# Mutating a minibinder against the USG-1 protein homolog

The target was the USG-1 protein homolog (usg) from Azotobacter vinelandii.

Target sequence: MSPAIDIAIVGATGTVGAAIVEILEERDFPVGQLHLLASPASAGKSVSFKGRNLRVKSIEAFDFAQVRLVFFAAGQAVTRQYASQARAAGCMLVDLSGALPLQQAPRVVAEVNPQVLEKLEAPCQVTSPASQVVALALALAPLRPLVRWRHLGVTACLPVSSLGREGVAELARQTTELLNGRPPKPRFFDRQIAFNLLGRVGDSDTAGHTGLERRLVEESRQVLDAPELKISVTCLMAPVFFGDSLSLAVQASQAIDPSAVRAALERAPGLELIEPDDCPTVIGDAVGQDVAYVGRVRTGVDDACELDLWIASDNVRKGSALNAVQLAELLIKQGR

Starting binder sequence: SEDQFMELLYRALRIWFIAFRLMRQGDKEGAIKKLEEAKKIFEEIKRLDPSNPEIKELVKKIDELIEEVKRGDPNALEKVEEFLTELFEILYELMES

In silico complex, binder last:
């Protein structure tokens, strides 16, 4: 048995933070003391863990010297504000926000590039990448030995749960309003999301890209160890409660053998290949699961050098909380 | 507390979709476990509005559904789908009040 380790979860009342608590219990992670941290407004809530009731504390008064490992499962501003304190106290950090620089806290997907963890100097800082990067890396990493890649096109259909509980509540409310013959009243979104698609998630910079789109480009290059890979990304908000859906188009310099691709995907860790006649869905397959689902594997209509595929993945579980816990497990097994 | 309600709604919807998938996959034991978790959430919702007869009926219906799944009732999957529709109606009313 691994020795118990004292842990803090920043953002413990959020959707991802709550999932981390659940997964630590499910996987029997060697948890010593568990400190659940949130804003002062969220402090005082009670959370069950292994038959004990834990109180959520305010992060403002917390002394990070009490813990060895910190999960940052809140927004980027919170990570920027507190990460230095946690590191100065000697904590290992697993950040999910992406606020830490790529060289300081490399992006790691447990099944794809775990060897990166072996090279980190203590105290280790690592980032669990955006959930869409977790999903695409699980599918694309097994294919890297097969062909030389030139370009990757990504369309990522995000669920409203990627924006937390308010996004879920608003989709539910707008859907009910419309089905009862009432005009929807957007409160969290600036327009109707029910029965609609919003072709941008977040604000664009002067070149027209969102922060999330730029994050997916940079993180995918690092995780796939492909710094020269050209990547085009569009993130859209879909009227879907849970789960990321991704369309991937890979351009290679050589003709692609679909049989070799399917064989590689069948062997790939963290991934389930769907039957050729089917397409994975977030509701039918991915939500609540520990793997991402891939299907619709085919070459281009007129281009044997193009490969197209579809991914469904749980944005909260495999794409976020589970990968983060897996990174922590790997760090502990290394004696770090 | 609107924040408490949104948390409970999020958890209920997520658990429901997982339970539905497990039932379609024939994982009866997994589905029962998730439906029991959903029942606990509905009991929390009931504590927020204890005199609401629709919430009381919802809790009773999920108990009946769990027993039907345990028995292997061939109509259990359809009843899970119908329950989701009813859940949305009740949650909409609570959000408006």
């Amino acid at each position: 048995m691994s020795p118990a380790i004292d842990i803090a979860i920043v953002g413990a009342t959020g959707t991802v933070g709550a999932a981390i608590v659940e997964i630590l219990e499910e996987r029997d992670f060697p948890v010593g003391q568990l400190h659940l941290l949130a804003s002062p407004a969220s402090a005082g809530k009670s959370v069950s863990f292994k038959g004990r009731n834990l109180r959520v504390k305010s992060i403002e008064a917390f002394d990070f010297a009490q813990v060895r490992l910190v999960f940052f499962a809140a927004g980027q501003a919170v990570t920027r504000q507190y990460a230095s304190q946690a590191r100065a106290a000697g904590c290992m950090l697993v950040d999910l926000s992406g606020a830490l620089p790529l060289q300081q806290a490399p992006r790691v997907v447990a099944e794809v590039n775990p060897q990166v963890l072996e090279k980190l100097e203590a105290p280790c800082q690592v980032t669990s990448p955006a959930s869409q990067v977790v999903a695409l890396a699980l599918a694309l990493a097994p294919l890297r030995p097969l062909v030389r890649w030139r370009h990757l096109g990504v369309t990522a259909c995000l669920p409203v749960s990627s924006l937390g509980r308010e996004g879920v509540a608003e989709l539910a409310r707008q859907t009910t309003e419309l089905l009862n013959g009432r005009p929807p009243k957007p409160r969290f979104f600036d327009r109707q999301i029910a029965f609609n698609l919003l072709g941008r998630v977040g604000d664009s910079d002067t070149a027209g890209h969102t922060g999330l789109e730029r994050r997916l480009v940079e993180e995918s290059r690092q995780v796939l160890d492909a710094p020269e890979l050209k990547i085009s990304v569009t993130c859209l908000m879909a009227p879907v409660f849970f789960g990321d859906s991704l369309s991937l188009a890979v351009q290679a310099s050589q003709a692609i053998d679909p049989s070799a691709v399917r064989a590689a995907l069948e062997r790939a860790p963290g991934l389930e290949l769907i039957e050729p006649d089917d397409c994975p869905t977030v509701i039918g397959d991915a939500v609540g699961q520990d793997v991402a689902y891939v299907g619709r594997v085919r070459t281009g209509v007129d281009d044997a050098c193009e490969l197209d595929l579809w991914i469904a993945s749980d944005n909260v579980r495999k794409g976020s909380a589970l990968n983060a816990v897996q990174l922590a497990e790997l760090l502990i097994k290394q004696g770090r | 507390s609107e924040d408490q309600f949104m948390e409970l709604l999020y958890r209920a919807l997520r658990i429901w979709f997982i339970a539905f998938r497990l039932m379609r996959q024939g994982d009866k034991e997994g589905a029962i476990k998730k439906l029991e978790e959903a029942k606990k959430i509905f009991e929390e919702i009931k504590r927020l509005d204890p005199s609401n007869p629709e919430i009381k009926e919802l809790v009773k219906k999920i108990d009946e559904l769990i027993e039907e799944v345990k028995r292997g009732d061939p109509n259990a999957l359809e009843k899970v789908e119908e329950f989701l529709t009813e859940l949305f109606e009740i949650l909409y009313e609570l959000m408006e009040s």

All structures and binding outcomes here were computed predictions, not measurements.

## F5V and L9W

When F5V and L9W were modeled in the binder's first helix, the complex was greatly destabilized relative to the starting design. L9 had rested against target A169, while F5 had made no lasting contact. The variant could not be placed reliably on the target. Tryptophan may have been too bulky beside A169, although the valine could also have contributed.

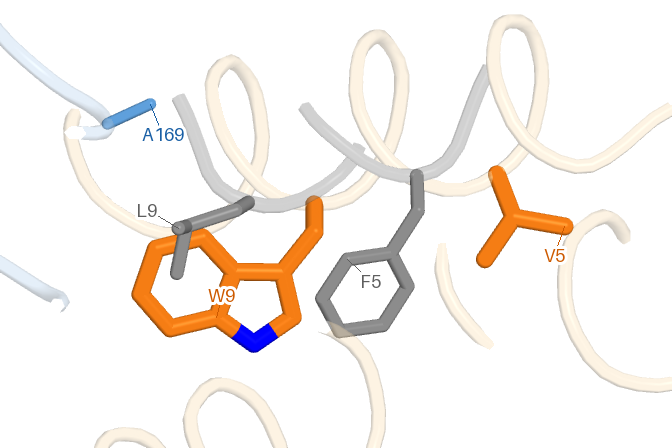
L9W and F5V near target A169, with old side chains in gray, new ones in orange and target residues in blue. Only one of the repeated predictions is pictured each time, with dashes for its possible hydrogen bonds; some don't hold up in repeat predictions, and the text doesn't count them.

## E7Q, Y92K and M95S

With E7Q, Y92K and M95S swapped in, predicted binding ended up far weaker than at the start. Binder E7 had lain against target R165. On binder helix 4, Y92 had covered target T176 and E177 and hydrogen-bonded to R182, while M95 had touched target R173. No dependable complex emerged. Replacing an aromatic ring with a positive charge near R182 was one plausible cause, but the mutations were not separated.

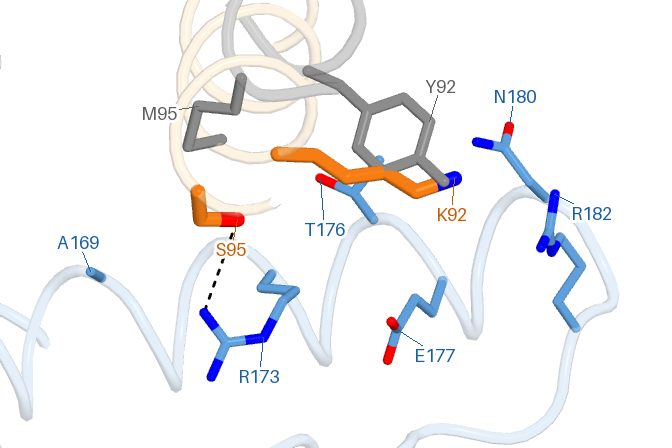
Y92K and M95S with target A169, R173, T176, E177, N180 and R182.

## F5L, L9F and T85W

For F5L, L9F and T85W, predicted binding deteriorated sharply, and the starting sequence remained the working design. Of the three original residues, only L9 had steadily touched the target, at A169. The variant had no trustworthy binding position, so contacts could not show which mutation, or which combination, was responsible.

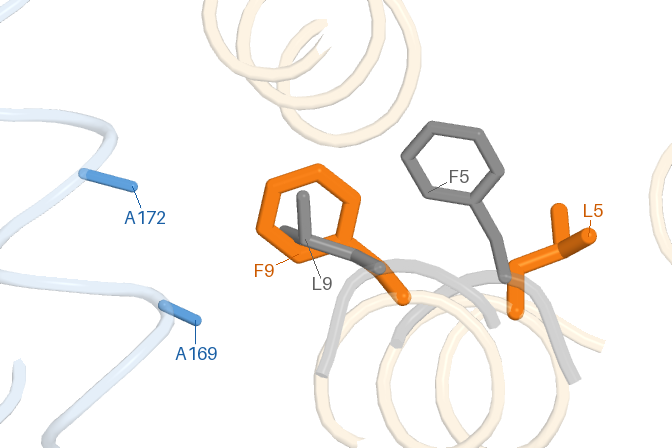
L9F and F5L beside target A169 and A172.

## A12F

A12F seemed neutral for predicted binding and was not kept. Neither alanine nor phenylalanine at this helix 1 position engaged the target. Binder R21 gained a hydrogen bond to the backbone of target D285, without a noticeable benefit.

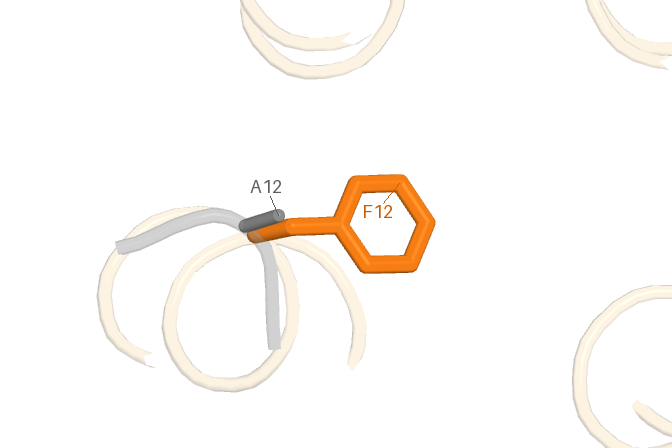
A12F, with no target residue close enough to draw.

## L9F, R24M and L91F

Modeling L9F, R24M and L91F greatly stabilized the complex, and this variant became the working design. Binder F9 contacted target V168 and A172, whereas leucine had contacted A169. On helix 4, F91 reached target A169 and A172 from a previously unengaged position. Binder residue 24 stayed off the interface, M6 gained contact with target R165, and M95 lost its packing against target R173.

Alanines leave room on a helix surface for a partner's larger side chains, and the two rings probably filled that room together, though no mutation was isolated. L9F had also appeared in a much poorer variant, a reminder that a group's result cannot be assigned to each member.

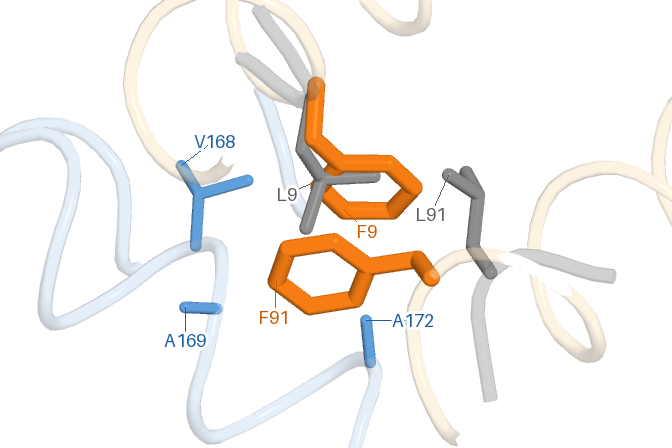
L9F and L91F with target V168, A169 and A172.

## F5L, A12F, M24R, I45F and F83L

With F5L, A12F, M24R, I45F and F83L swapped in, the binder ended up stronger in prediction. All five were carried forward, including the return to arginine at 24. None of these positions, spread over helices 1, 2 and 4, contacted the target steadily before or after. The contacts did not explain the gain; altered packing within the binder was one possibility.

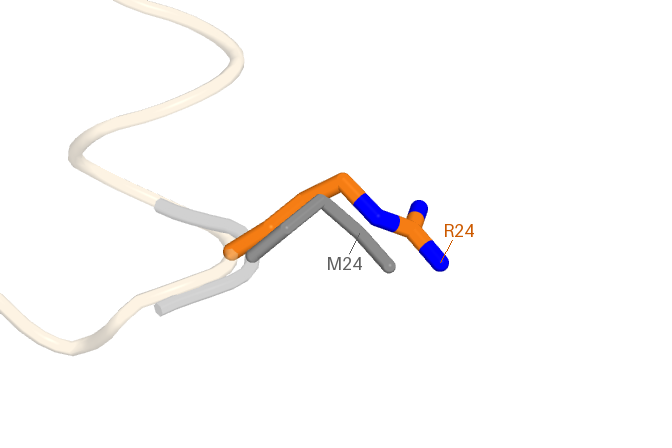
M24R, with no target residue within drawing distance.

## T85Y and M95E

For T85Y and M95E, predicted binding remained about level with the working design, and neither was kept. On helix 4, Y85 made a new hydrogen bond to target N180. E95 formed salt bridges with target R173 and R187, where methionine had only grazed R173. Binder D3 also paired with target K45 and R165, but binder F17 lost contact with target I283. Exposed polar groups give up favorable interactions with water when they pair, which may be why the additions brought no net gain.

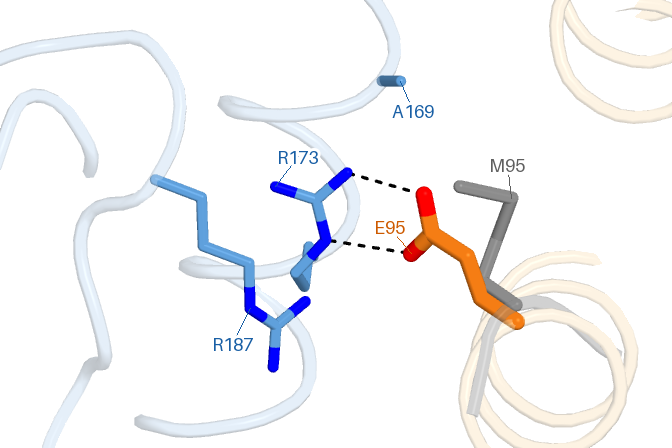
M95E with target A169, R173 and R187.

## Q4E

Q4E appeared to leave predicted binding unchanged and was set aside. Neither side chain, near the beginning of helix 1, held a target contact. Elsewhere, binder R24 gained a hydrogen bond to the backbone of target I283 and M95 regained target R173, while binder F88 lost target A172. These shifts may have offset one another.

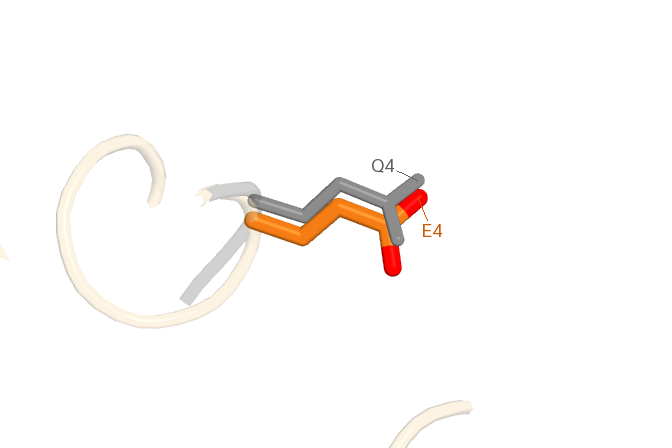
Q4E, with no target residue near enough to show.

## L83F

When L83F was modeled, the complex was slightly destabilized, so leucine stayed. This helix 4 position lacked steady target contact in either form, leaving the cause unclear. As a single reversal, however, it suggested that F83L had contributed to the earlier five-mutation gain.

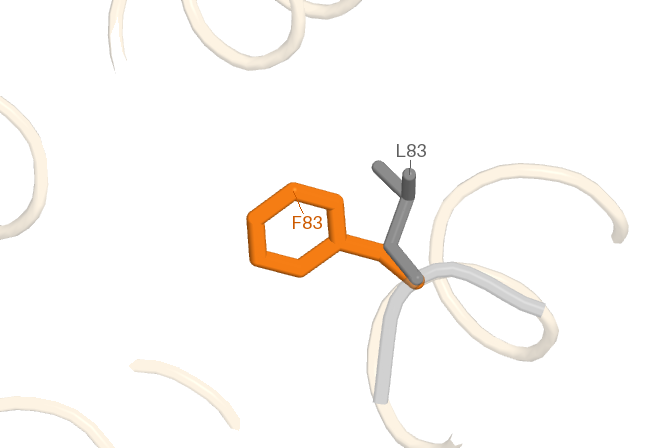
L83F, with no target residue close enough to appear.

## E7M

Swapping in E7M gave slightly stronger predicted binding, and the mutation joined the working design. Glutamate had leaned on target R165 without forming a salt bridge. Methionine kept that contact and also reached target T15, while binder D3 gained salt bridges to target K45 and R165. A flexible, nonpolar side chain plausibly suited the threonine methyl group and the hydrocarbon stem of the arginine.

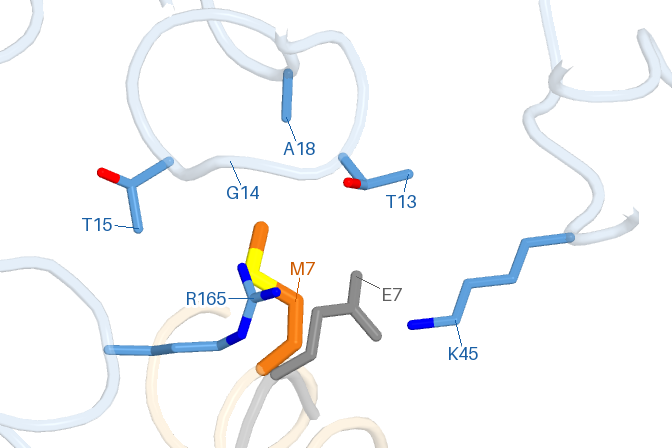
E7M with target T13, G14, T15, A18, K45 and R165.

## M7E and T85W

For M7E and T85W, predicted binding deteriorated slightly, and the pair was dropped. Returning to glutamate removed the contact with target T15 while retaining R165. Binder W85 settled against target T176 and L179, which threonine had not engaged. That extra packing apparently did not make up for losing methionine.

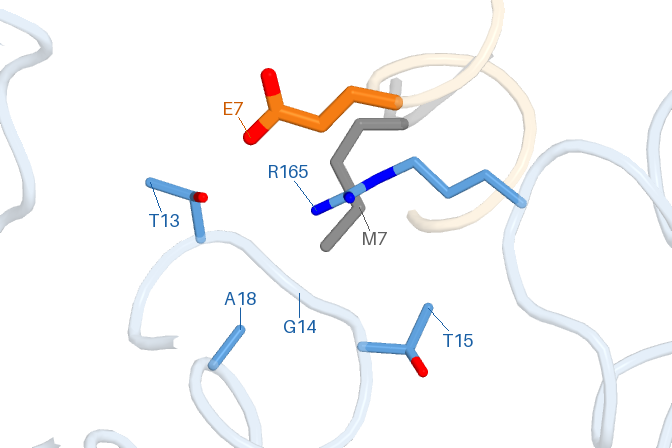
M7E with target T13, G14, T15, A18 and R165.

## M7D, L13E and E89T

M7D, L13E and E89T seemed to hurt predicted binding badly and were not retained. In the working design, M7 had touched target T15 and R165, L13 had sat against target F241 and F242, and E89 had hydrogen-bonded to target N180. The variant yielded no reliable arrangement with the target. Burying a charge against two phenylalanines is usually costly, making L13E a likely contributor, though all three mutations altered contact residues.

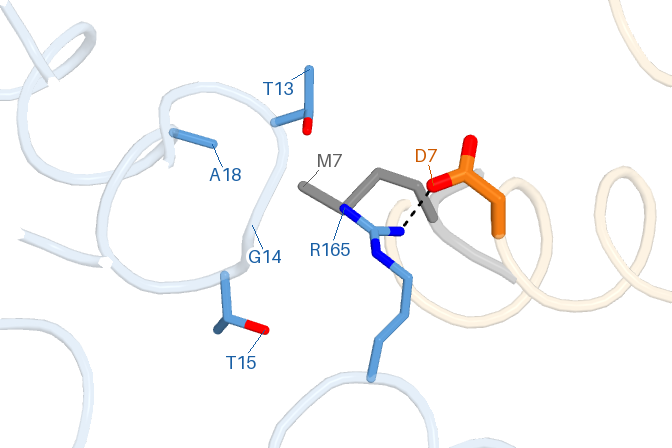
M7D with target T13, G14, T15, A18 and R165.

## M7E, L83F and Y92W

When M7E, L83F and Y92W were modeled, the complex was strongly destabilized, and the working design stood. Binder W92 retained tyrosine's packing against target R173, T176 and E177 but lost its hydrogen bonds to E177 and R182. E7 traded methionine's contacts for a salt bridge to target K45. Binder D3 lost both salt bridges and lay near the like-charged target E166, and binder E89 lost its bond to target N180.

Glutamate at 7 and phenylalanine at 83 had each been only slightly unfavorable alone. The larger drop suggested either a cost for losing the tyrosine hydroxyl or penalties that compounded.

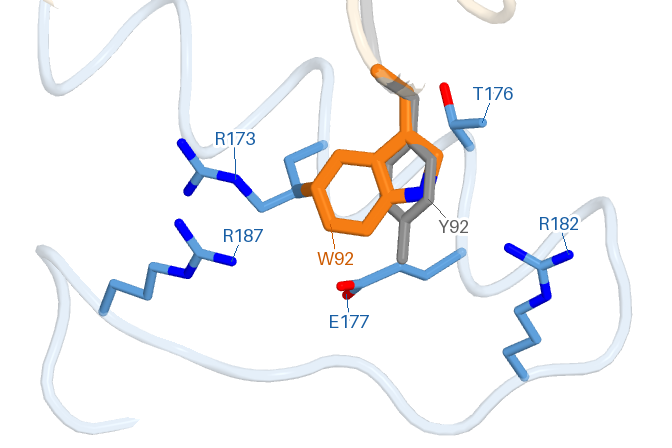
Y92W with target R173, T176, E177, R182 and R187.

## R21S, E89L and Y92K

With R21S, E89L and Y92K swapped in, the binder ended up far weaker in prediction. Binder R21 had stretched along target G284, D285 and Q289 and hydrogen-bonded to the V287 backbone. The short serine reached only G284, bonding to its backbone. L89 merely brushed target T176 and N180, losing the hydrogen bond. K92 kept only the packing against target T176 and brought a positive charge near R182.

Binder M6 and M7 also lost target R165 and T15, respectively. New contacts from binder R14 to target V316, and from F20 and R24 to target I283, evidently did not compensate.

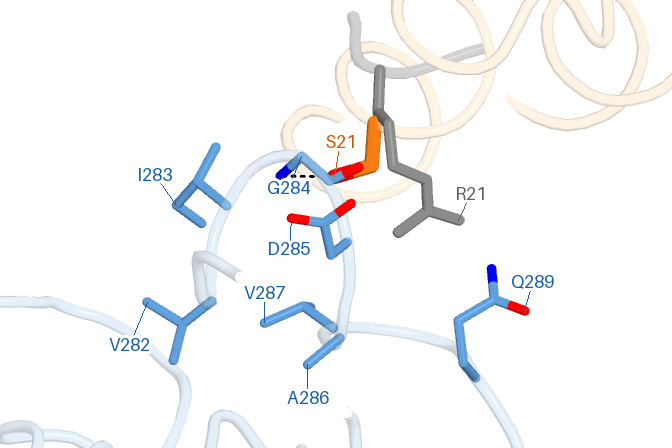
R21S with target V282, I283, G284, D285, A286, V287 and Q289.

## The final design

The best design was the one reached with E7M, and its predicted binding was far better than the start's, with a confidently modeled interface. It carried F5L, E7M, L9F, A12F, I45F, F83L and L91F.

Final binder sequence: SEDQLMMLFYRFLRIWFIAFRLMRQGDKEGAIKKLEEAKKIFEEFKRLDPSNPEIKELVKKIDELIEEVKRGDPNALEKVEELLTELFEIFYELMES

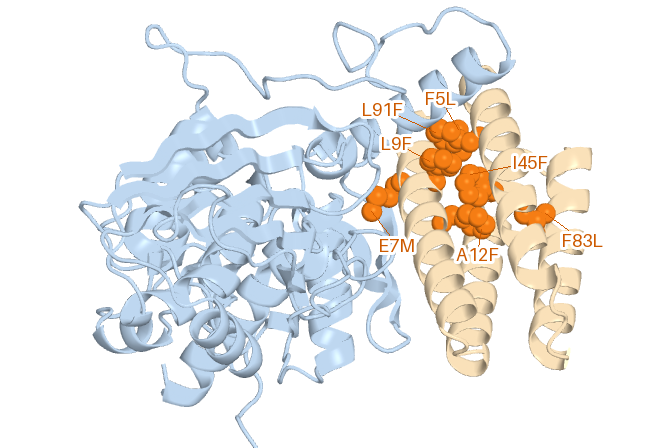
The final complex, with the target in pale blue, the binder in pale orange and side chains that differ from the start as orange spheres.

## What this target wants from a binder

The predictions favored a hydrophobic center supplied by binder helices 1 and 4. Binder Y10, L13, F17 and F88 gathered around target F241 and F242, while phenylalanines at 9 and 91 together covered target V168, A169 and A172. Methionine was slightly preferred to glutamate at 7, beside target T15 and R165, as was leucine to phenylalanine at 83, away from the interface.

Around that center, the favored design had a long arginine at 21 for the target loop spanning G284 to Q289, and a tyrosine at 92 that could both pack and hydrogen-bond. Binder E89 bonded to target N180, and salt bridges joined binder D3 to target K45 and R165, R14 to target D314, and E96 to target R187. None of these polar residues was tested alone.

The predictions disfavored combinations containing a charge at 13, tryptophan at 9, serine at 21, or lysine or tryptophan at 92, although each was tried only alongside other mutations. Variants adding contacts at 85 or 95 brought no net benefit, so close nonpolar fit appeared more promising than simply adding interactions around the edge.